# Editing an antibody Fv against a BrnT family toxin

The starting design is an antibody Fv modelled against a BrnT family toxin from Gemmatimonas. Its light chain (LC) lies along an arginine-rich helix and a nearby acidic loop, while its heavy chain (HC) covers another loop and the target's C-terminal tail.

Target sequence: MYIPRSTFPLVFEWDPGKAASNATKHGIDFREIVQVWRDPYALVLAVEHESEARYLLLGALDDRIVTVVFTVRMQAIRLISARYASREERRRYAQTPRDE

Starting Fv: VH: DVQLQESGPSLVKPSQTLSLTCSVTGDSRTNAARSWIRKFPGNRLEYMGYVAEGDYTYYNPSLKSRISITRDTSKNQYYLDLNSVTTEDTATYYCANYRLSYWGQGTLVTVSA VL: DIVLTQSPATLSVTPGNSVSLSCRASQSVDDFLHWYQQKSHESPRLLIKYADELESGIPSRFRGRGRGTRFRLSINSVETEDFGMYFCQQDVTRRLTFGGGTKLEIK

Backbone model:
């Protein structure tokens, strides 16, 4: 079951060290990742995490699909990591009803 | 049944803007996404882009800055504007749903002086 | 761009015989490869999605297979209504591309 994106505030934050590490490791700039929230076909899932609620957003960045891990703190979306989507994640994104 | 019908001028002069309308019947949803695709002489197909809910768009980078895809949900119509056309833009233009499983009939647009 | 190369360009067949069409991608598209038919004066018609999934309403004589960079569309016992153009299309990214097509014609 996917979570409505309207559930989340549109205020973003992140740790600068995590952003730099993510850019080096995955080639994705957190400053650009915020535009993924504009994708009307983006999907949000809750994921299990020991100490806090965490979420996975699956959405489009330019020509590709990305997976963004985030949490919500103090009414802001806190970005944790971003990577290009796996095959299964791309299938899930592609198969979500949009024309039906 | 959902039906898609392309309309617009069949002849456009170079440097002008090509403007087409896709009229949709049998589907009143305001959250539907519609794509534009064109087929050149010689059977080459090119995906142009789509417009979706919230007027969100994706455009093929090959058409960047020349293309605009818009919609009017009150008329259930979707529009393609392609600026600064040349004879190389001569093609049959199709509108389709997001997944490209429903296509309109297509309309031939010739770009000629 | 991901280039899709279809072969042969033209395939002549007598109705009742079976054929196989090829589509090769310049880089992996996983199973994000789809097949369309387009007859003269008609719009493209989706036949196969995700390499091997038959679209609703398409006859079972059509079969797709492949993954990665090499894909095939098979038509068992070709019928006269099957003649026309066949295109493969990938959507592993939002920059969709199509193959150049194979013309299936009567021998």
């Amino acid at each position: 079951m996917y979570i409505p994106r309207s559930t989340f505030p549109l205020v973003f934050e992140w740790d600068p060290g995590k952003a730099a590490s993510n850019a080096t490791k995955h080639g994705i700039d957190f400053r650009e990742i915020v535009q993924v929230w504009r994708d009307p076909y983006a999907l949000v899932l809750a994921v299990e995490h020991e100490s806090e609620a965490r979420y996975l957003l699956l959405g489009a960045l330019d020509d590709r699909i990305v997976t963004v891990v985030f949490t919500v703190r103090m009414q802001a979306i806190r970005l944790i990591s971003a990577r290009y989507a796996s095959r299964e994640e791309r299938r899930r994104y592609a198969q979500t009803p949009r024309d039906e | 049944d959902v039906q898609l019908q392309e309309s617009g001028p069949s002849l456009v002069k170079p440097s002008q803007t090509l403007s087409l309308t896709c009229s949709v019947t049998g589907d009143s949803r305001t959250n539907a996404a519609r794509s534009w695709i064109r087929k050149f002489p010689g059977n080459r197909l090119e995906y142009m882009g789509y417009v979706a809910e919230g007027d969100y768009t994706y455009y093929n980078p090959s058409l960047k800055s020349r293309i605009s895809i818009t919609r009017d949900t009150s008329k259930n119509q979707y529009y393609l504007d392609l600026n600064s056309v040349t004879t190389e833009d001569t093609a049959t233009y199709y509108c389709a749903n997001y997944r490209l499983s429903y296509w309109g009939q297509g309309t031939l647009v010739t770009v000629s002086a | 761009d991901i280039v899709l190369t279809q072969s042969p360009a033209t395939l002549s067949v007598t109705p009742g015989n079976s054929v196989s069409l090829s589509c090769r991608a310049s880089q992996s598209v996983d199973d994000f490869l789809h097949w369309y038919q387009q007859k003269s004066h008609e719009s493209p018609r989706l036949l196969i999605k995700y390499a091997d999934e038959l679209e609703s309403g398409i006859p079972s004589r059509f079969r797709g297979r492949g993954r990665g960079t090499r894909f095939r569309l098979s038509i068992n016992s070709v019928e006269t209504e099957d003649f026309g153009m066949y295109f493969c299309q990938q959507d592993v990214t939002r920059r969709l591309t199509f193959g150049g097509g194979t013309k299936l014609e009567i021998k």

Numbering runs sequentially along each chain and follows no antibody scheme. Binder residues always carry HC or LC, and the others belong to the target.

At the helix, LC Asp30, LC Asp31 and LC Glu53 form salt bridges with the cluster of target Arg87, Arg90 and Arg91. CDR-L3 and HC Tyr58 gather around target Asp63. HC Tyr56 lies over target Arg38 to Pro40, and CDR-H1 and CDR-H3 reach the tail, which ends in Arg98, Asp99 and Glu100.

All structures and binding changes here are computed, and none has been checked by experiment. Each round edits the best design so far, called the template, and is compared with it.

## 1. HC p.Tyr58Gln / LC p.Tyr50Trp

HC Tyr58, in CDR-H2, rests against target Asp63 and hydrogen-bonds to it. LC Tyr50, in CDR-L2, lies against target Arg91 and Gln95.

Predicted binding is greatly reduced, and the variant cannot be placed reliably on the target. Glutamine may fall short of Asp63, or tryptophan may crowd the helix, but the two effects cannot be separated.

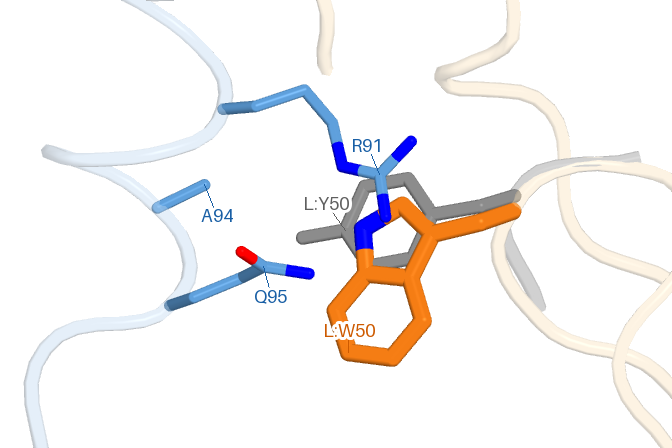
LC p.Tyr50Trp is laid onto the template's pose, with the old side chain gray, the new one orange, and target Arg91, Ala94 and Gln95 blue. Throughout, dashed lines are the polar contacts of just the one model drawn; the text counts only contacts that most of the models share.

## 2. LC p.Val92Leu / LC p.Arg94Lys

Both edits fall in CDR-L3. LC Val92 only grazes target Arg90, whereas LC Arg94 contacts target Ala60 and Asp63 and hydrogen-bonds to the backbones of Asp62 and Asp63.

The pair ranks far worse and yields no dependable binding geometry. Lysine keeps the charge but lacks arginine's flat, hydrogen-bond-rich guanidinium group, which may matter at this loop. The larger leucine could equally be responsible.

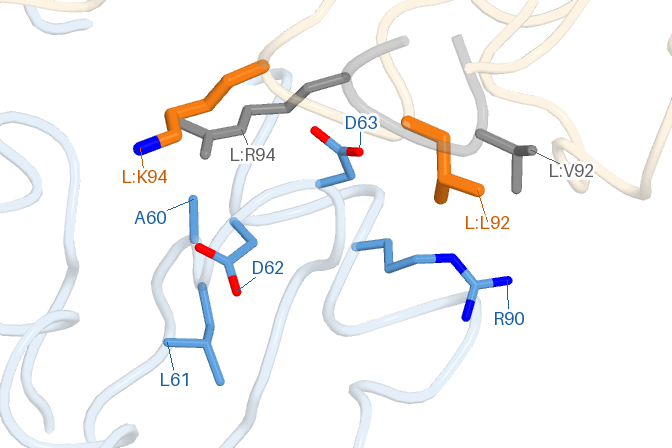
LC p.Val92Leu / LC p.Arg94Lys appears with target Ala60 to Asp63 and Arg90.

## 3. LC p.Phe32Glu

In CDR-L1, the ring of LC Phe32 leans on target Arg90 and Arg91. The edit replaces it with an acid.

This variant is predicted to bind better and becomes the template. LC Glu32 stays against Arg90 and adds a salt bridge to it, so charge pairing probably suits this basic helix better than an aromatic contact does. Elsewhere, HC Tyr98 gains a hydrogen bond to target Arg98, HC Arg99 meets target Asp99, and LC Arg67 stops pressing against the like-charged target Arg87.

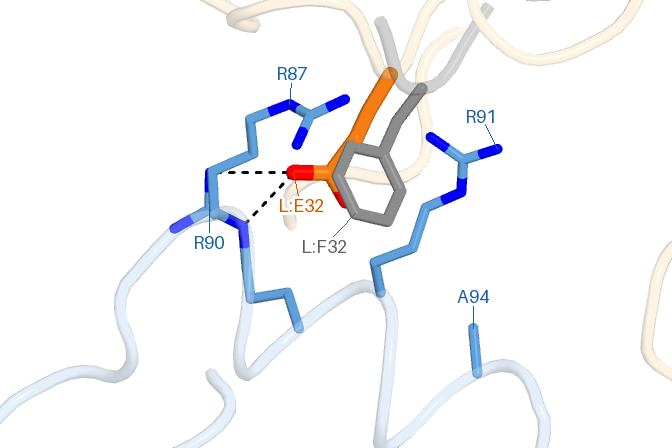
LC p.Phe32Glu is shown with target Arg87, Arg90, Arg91 and Ala94.

## 4. HC p.Arg29Phe

HC Arg29, in CDR-H1, lies along target Asp99 and Glu100, and in this template it hydrogen-bonds to the Glu100 backbone.

The edit is predicted to impair binding severely, leaving no trustworthy pose. In this template, the arginine's charge and hydrogen bond may help hold the acidic tail, and a phenyl ring supplies neither.

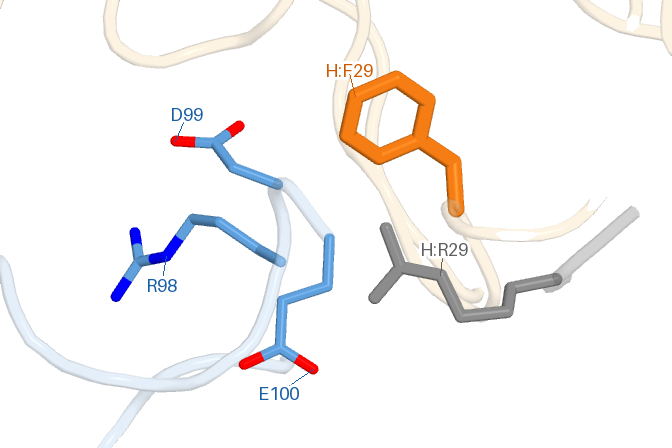
HC p.Arg29Phe is overlaid on the template's pose near target Arg98, Asp99 and Glu100.

## 5. LC p.Asp31Glu / LC p.Val92Asp

LC Asp31, in CDR-L1, forms a salt bridge with target Arg87, and LC Val92 sits at the edge of target Arg90. The edits lengthen one acid and add another.

Together they rank far worse, and the model settles on no clear complex. The longer side chain could misalign the salt bridge, or the added charge could disturb the acidic CDR-L1 nearby. This round cannot tell which.

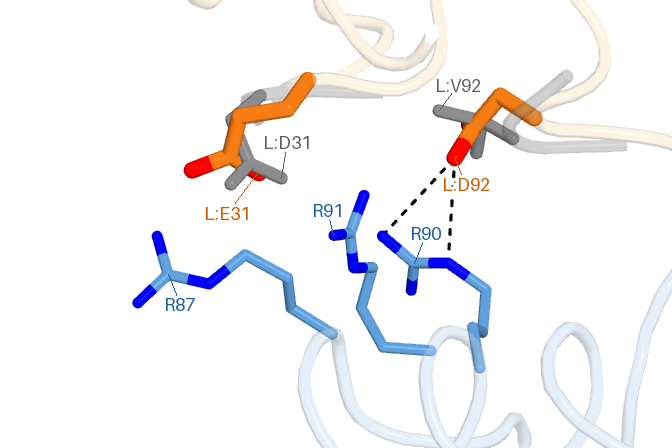
LC p.Asp31Glu / LC p.Val92Asp is drawn with target Arg87, Arg90 and Arg91.

## 6. HC p.Arg29Phe / LC p.Val92Asp

Two earlier edits are combined. One replaces the arginine touching target Asp99 and Glu100, and the other the valine brushing target Arg90.

Predicted binding is sharply reduced, with no reliable contacts to inspect. The HC edit alone already has a large cost on this template, so the result shows only that the aspartate does not rescue it.

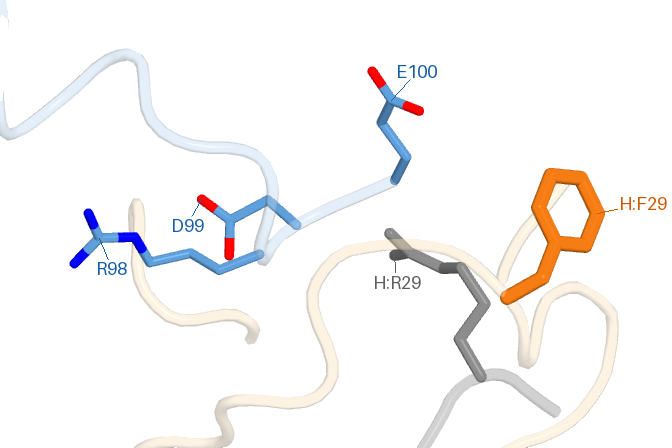
HC p.Arg29Phe is superimposed on the template's pose beside target Arg98, Asp99 and Glu100.

## 7. LC p.Val92Asp

Here the aspartate comes alone, replacing a valine that makes only a glancing contact with target Arg90.

The variant is predicted to bind far worse, and its placement is uncertain. Arg90 already pairs with LC Asp30 and LC Glu32, so another carboxylate may repel or compete with them. Valine might also help shape CDR-L3.

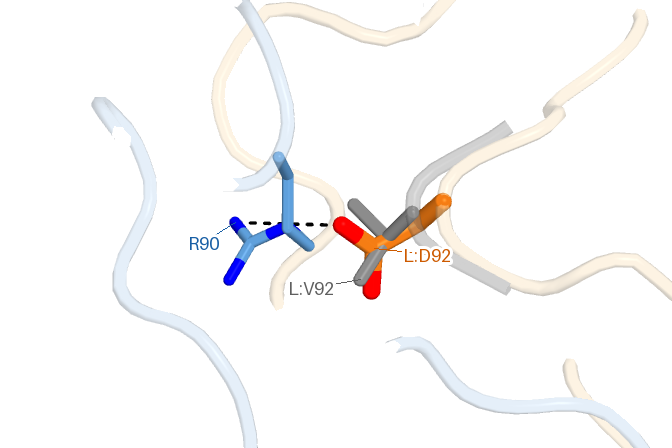
LC p.Val92Asp is shown next to target Arg90.

## 8. LC p.Asp30Asn

LC Asp30, in CDR-L1, touches target Arg87 and forms a salt bridge with target Arg90. Asparagine has nearly the same shape but no charge.

Predicted binding drops steeply, and no convincing pose emerges. Because the size hardly changes, the lost negative charge is the likeliest cause.

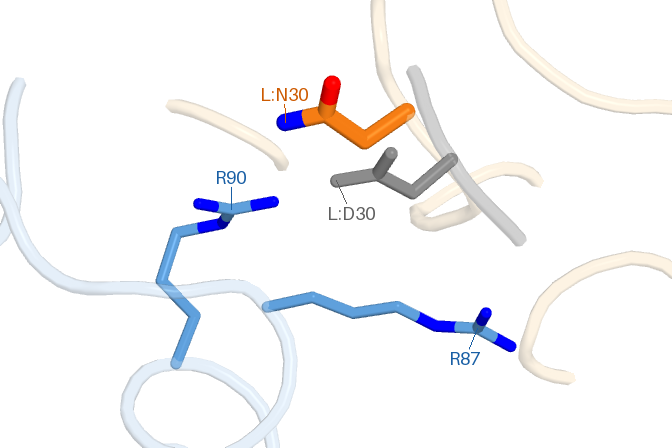
LC p.Asp30Asn appears with target Arg87 and Arg90.

## 9. HC p.Tyr58Trp

HC Tyr58 offers target Asp63 both a contact surface and a hydrogen bond. Tryptophan keeps the position aromatic and enlarges it.

The design ranks far worse and lacks a well-defined interface. An indole can donate a hydrogen bond, but from a different place than tyrosine's hydroxyl. A need for tyrosine's particular reach would also fit the glutamine result in round 1.

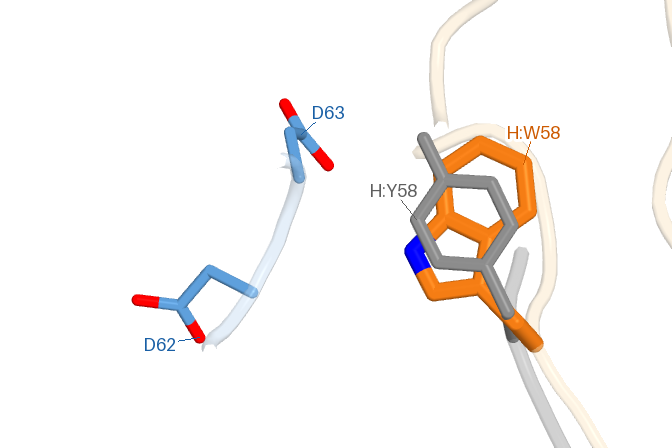
HC p.Tyr58Trp is drawn beside target Asp62 and Asp63.

## 10. HC p.Tyr56Leu

HC Tyr56, in CDR-H2, spreads across target Arg38, Asp39 and Pro40. Leucine is hydrophobic, smaller and branched.

The edit is predicted to impair binding heavily, and the new contacts cannot be read with confidence. Flat aromatic rings often sit well against proline and peptide backbone, and leucine probably cannot reproduce that fit.

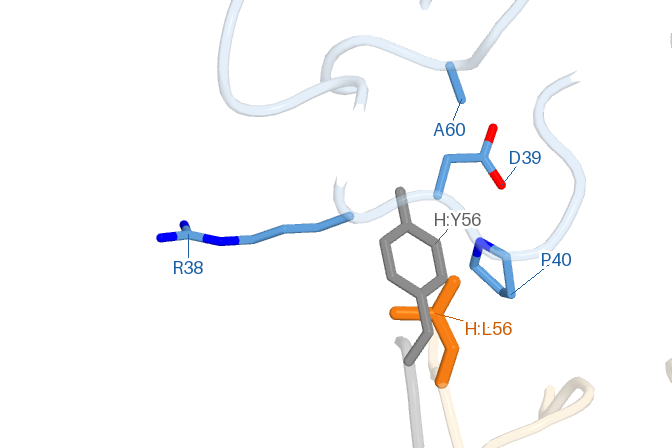
HC p.Tyr56Leu is shown with target Arg38, Asp39, Pro40 and Ala60.

## 11. HC p.Ala32Glu

HC Ala32, in CDR-H1, makes only faint contact with target Tyr41 and Arg98. Glutamate adds both length and charge.

The variant is predicted to bind much worse and finds no credible pose. Although Arg98 is a possible partner, the space may be too tight, or target Asp99 and Glu100 may repel the new acid.

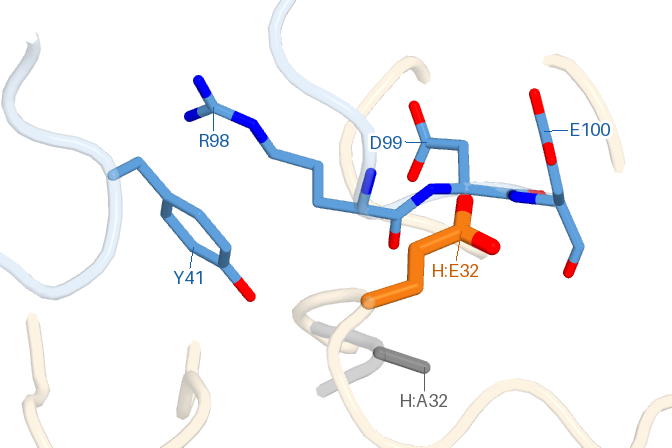
HC p.Ala32Glu is laid onto the template's pose among target Tyr41, Arg98, Asp99 and Glu100.

## 12. HC p.Asp27Asn

HC Asp27, also in CDR-H1, just reaches target Glu100. The edit turns its carboxylate into a neutral amide.

Predicted binding is improved, and the edit joins LC Glu32 in the template. HC Asn27 still only skims Glu100. HC Arg29 loses its hydrogen bond to the Glu100 backbone, while target Tyr41 loses a hydrogen bond with the HC Asn31 backbone and its contact with HC Ala33. These contacts do not explain the gain, though less repulsion from the acidic tail is plausible.

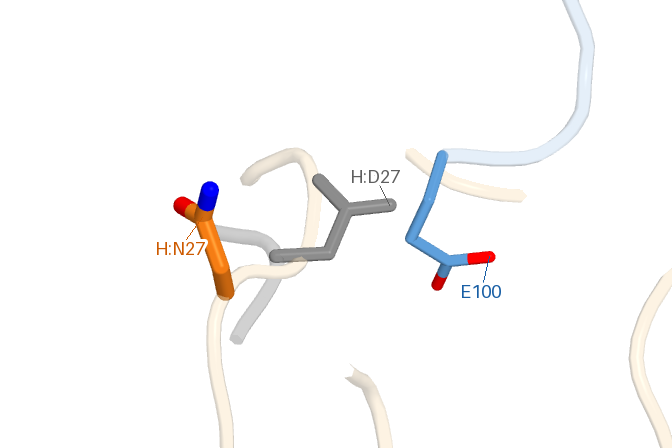
HC p.Asp27Asn appears beside target Glu100.

## 13. HC p.Tyr56Glu

In the new template, HC Tyr56 still covers target Arg38, Asp39 and Pro40. This time an acid replaces it.

The result ranks far worse, with no dependable model of the complex. Any attraction to Arg38 apparently fails to make up for the lost ring, and Asp39 may push the glutamate away.

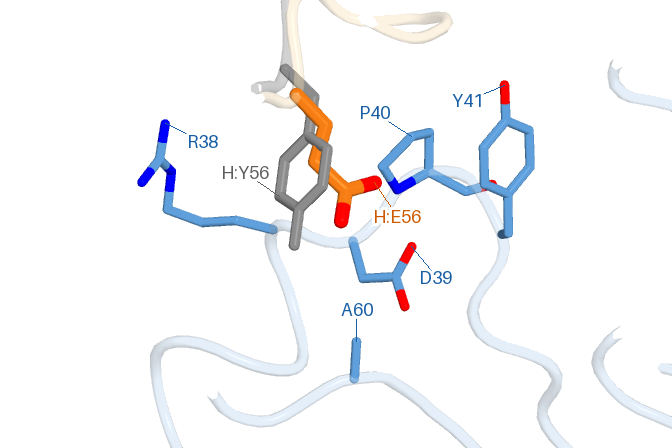
HC p.Tyr56Glu is overlaid on the template's pose with target Arg38 to Tyr41 and Ala60.

## 14. HC p.Tyr56Lys / LC p.Val92Glu

Lysine replaces the tyrosine over target Arg38 to Pro40. Glutamate replaces LC Val92, which now sits more closely against target Arg90.

Predicted binding is again greatly reduced, and the pose is unresolved. Either edit could account for this, since removing the ring and making LC position 92 acidic are each costly in earlier rounds.

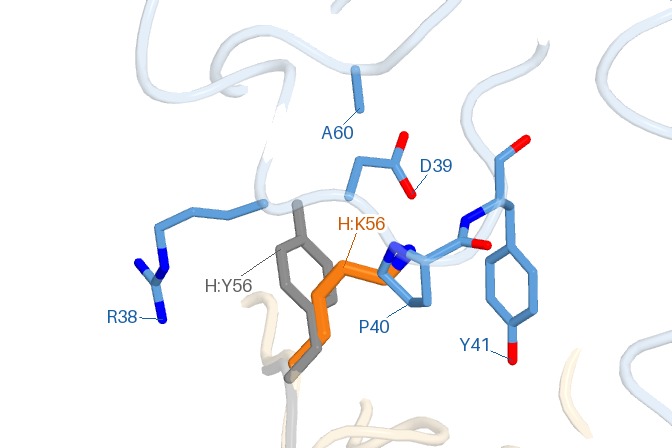
HC p.Tyr56Lys is superimposed on the template's pose near target Arg38 to Tyr41 and Ala60.

## 15. LC p.Val92Asp

The edit from round 7 returns on the template carrying HC Asn27, where the valine rests against target Arg90.

It ranks far worse here too, but this time the contacts can be read. LC Asp92 forms a salt bridge with Arg90, while LC Glu32 loses its own and HC Arg99 loses contact with target Asp99. The new acid seems to displace an existing partner, so gaining a salt bridge need not improve the interface as a whole.

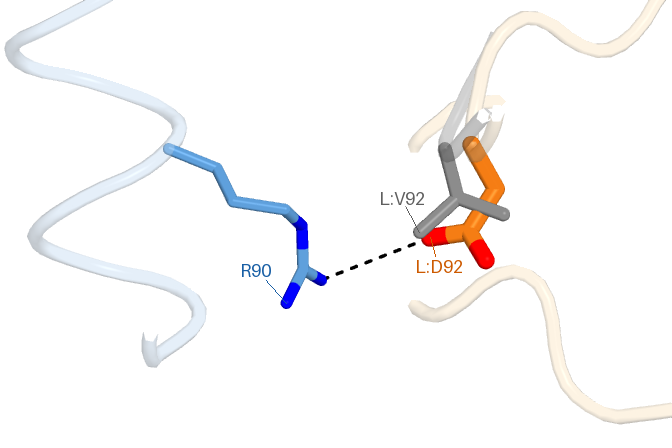
LC p.Val92Asp is drawn with target Arg90.

## 16. HC p.Arg29Phe / LC p.Glu32Asp

HC Arg29 now touches target Pro97 and Glu100 without its former hydrogen bond. LC Glu32 forms a salt bridge with target Arg90, and aspartate shortens it by one carbon.

The pair is predicted to improve binding, and both edits are kept. HC Phe29 lies along target Pro97 to Glu100, with its backbone hydrogen-bonded to Glu100, and LC Asp32 retains the Arg90 salt bridge. HC Arg99 gains a backbone hydrogen bond to target Asp99 and LC Asp31 settles against target Arg87, while HC Glu53 loses contact with target Pro40.

Compared with round 4, the phenylalanine now comes with both HC Asn27 and LC Asp32. The arginine may be easier to spare once its hydrogen bond and the nearby HC Asp27 charge are gone. However, neither edit is tested alone on this template, so neither can take the credit.

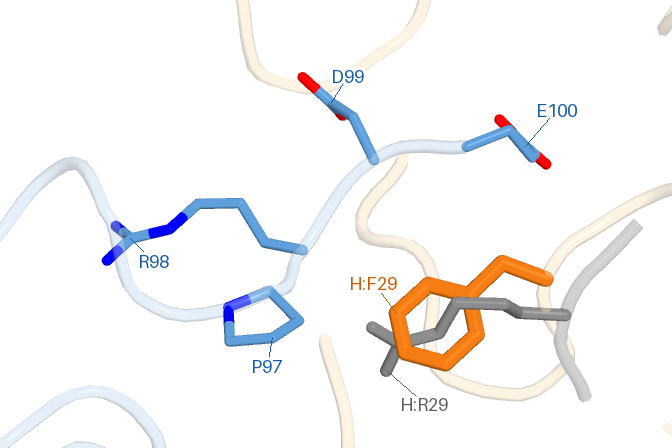
HC p.Arg29Phe is shown with target Pro97, Arg98, Asp99 and Glu100.

## The resulting design

The overall best is the round 16 design. It differs from the start by HC p.Asp27Asn / HC p.Arg29Phe / LC p.Phe32Asp, is predicted to bind far better than the start, and has a confidently modelled interface.

Final Fv: VH: DVQLQESGPSLVKPSQTLSLTCSVTGNSFTNAARSWIRKFPGNRLEYMGYVAEGDYTYYNPSLKSRISITRDTSKNQYYLDLNSVTTEDTATYYCANYRLSYWGQGTLVTVSA VL: DIVLTQSPATLSVTPGNSVSLSCRASQSVDDDLHWYQQKSHESPRLLIKYADELESGIPSRFRGRGRGTRFRLSINSVETEDFGMYFCQQDVTRRLTFGGGTKLEIK

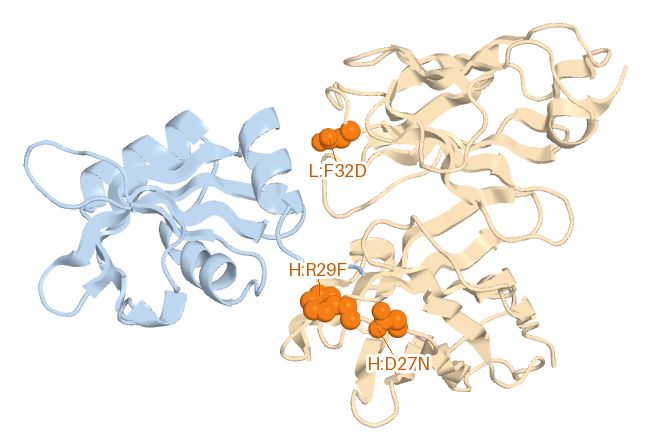
The whole final complex shows the target in pale blue and the binder in pale orange, with side chains that differ from the start as orange spheres.

## What this target wants from a binder

At the target's basic helix, the predictions favor a run of acids in CDR-L1. LC Asp30 and LC Asp32 pair with Arg90, and LC Asp31 pairs with Arg87 and Arg91. Placement matters, because valine is favored over an extra acid at LC position 92.

At the tail, they favor a neutral amide at HC position 27 and alanine over glutamate at HC position 32. HC Asn97, HC Tyr98 and HC Arg99 supply hydrogen bonds around target Arg98 and Asp99, while HC Arg34 and HC Tyr102 engage target Glu100. HC Phe29 covers this stretch, but is favored only alongside the other two final edits.

At the loops, they favor tyrosines: HC Tyr56 over target Arg38 to Pro40, and HC Tyr58 at target Asp63, next to LC Arg94 and its CDR-L3 neighbours.

The predictions argue against replacing either tyrosine, neutralizing LC Asp30, or adding an acid simply because a target arginine is close. That arginine may already have partners, or acidic neighbours of its own.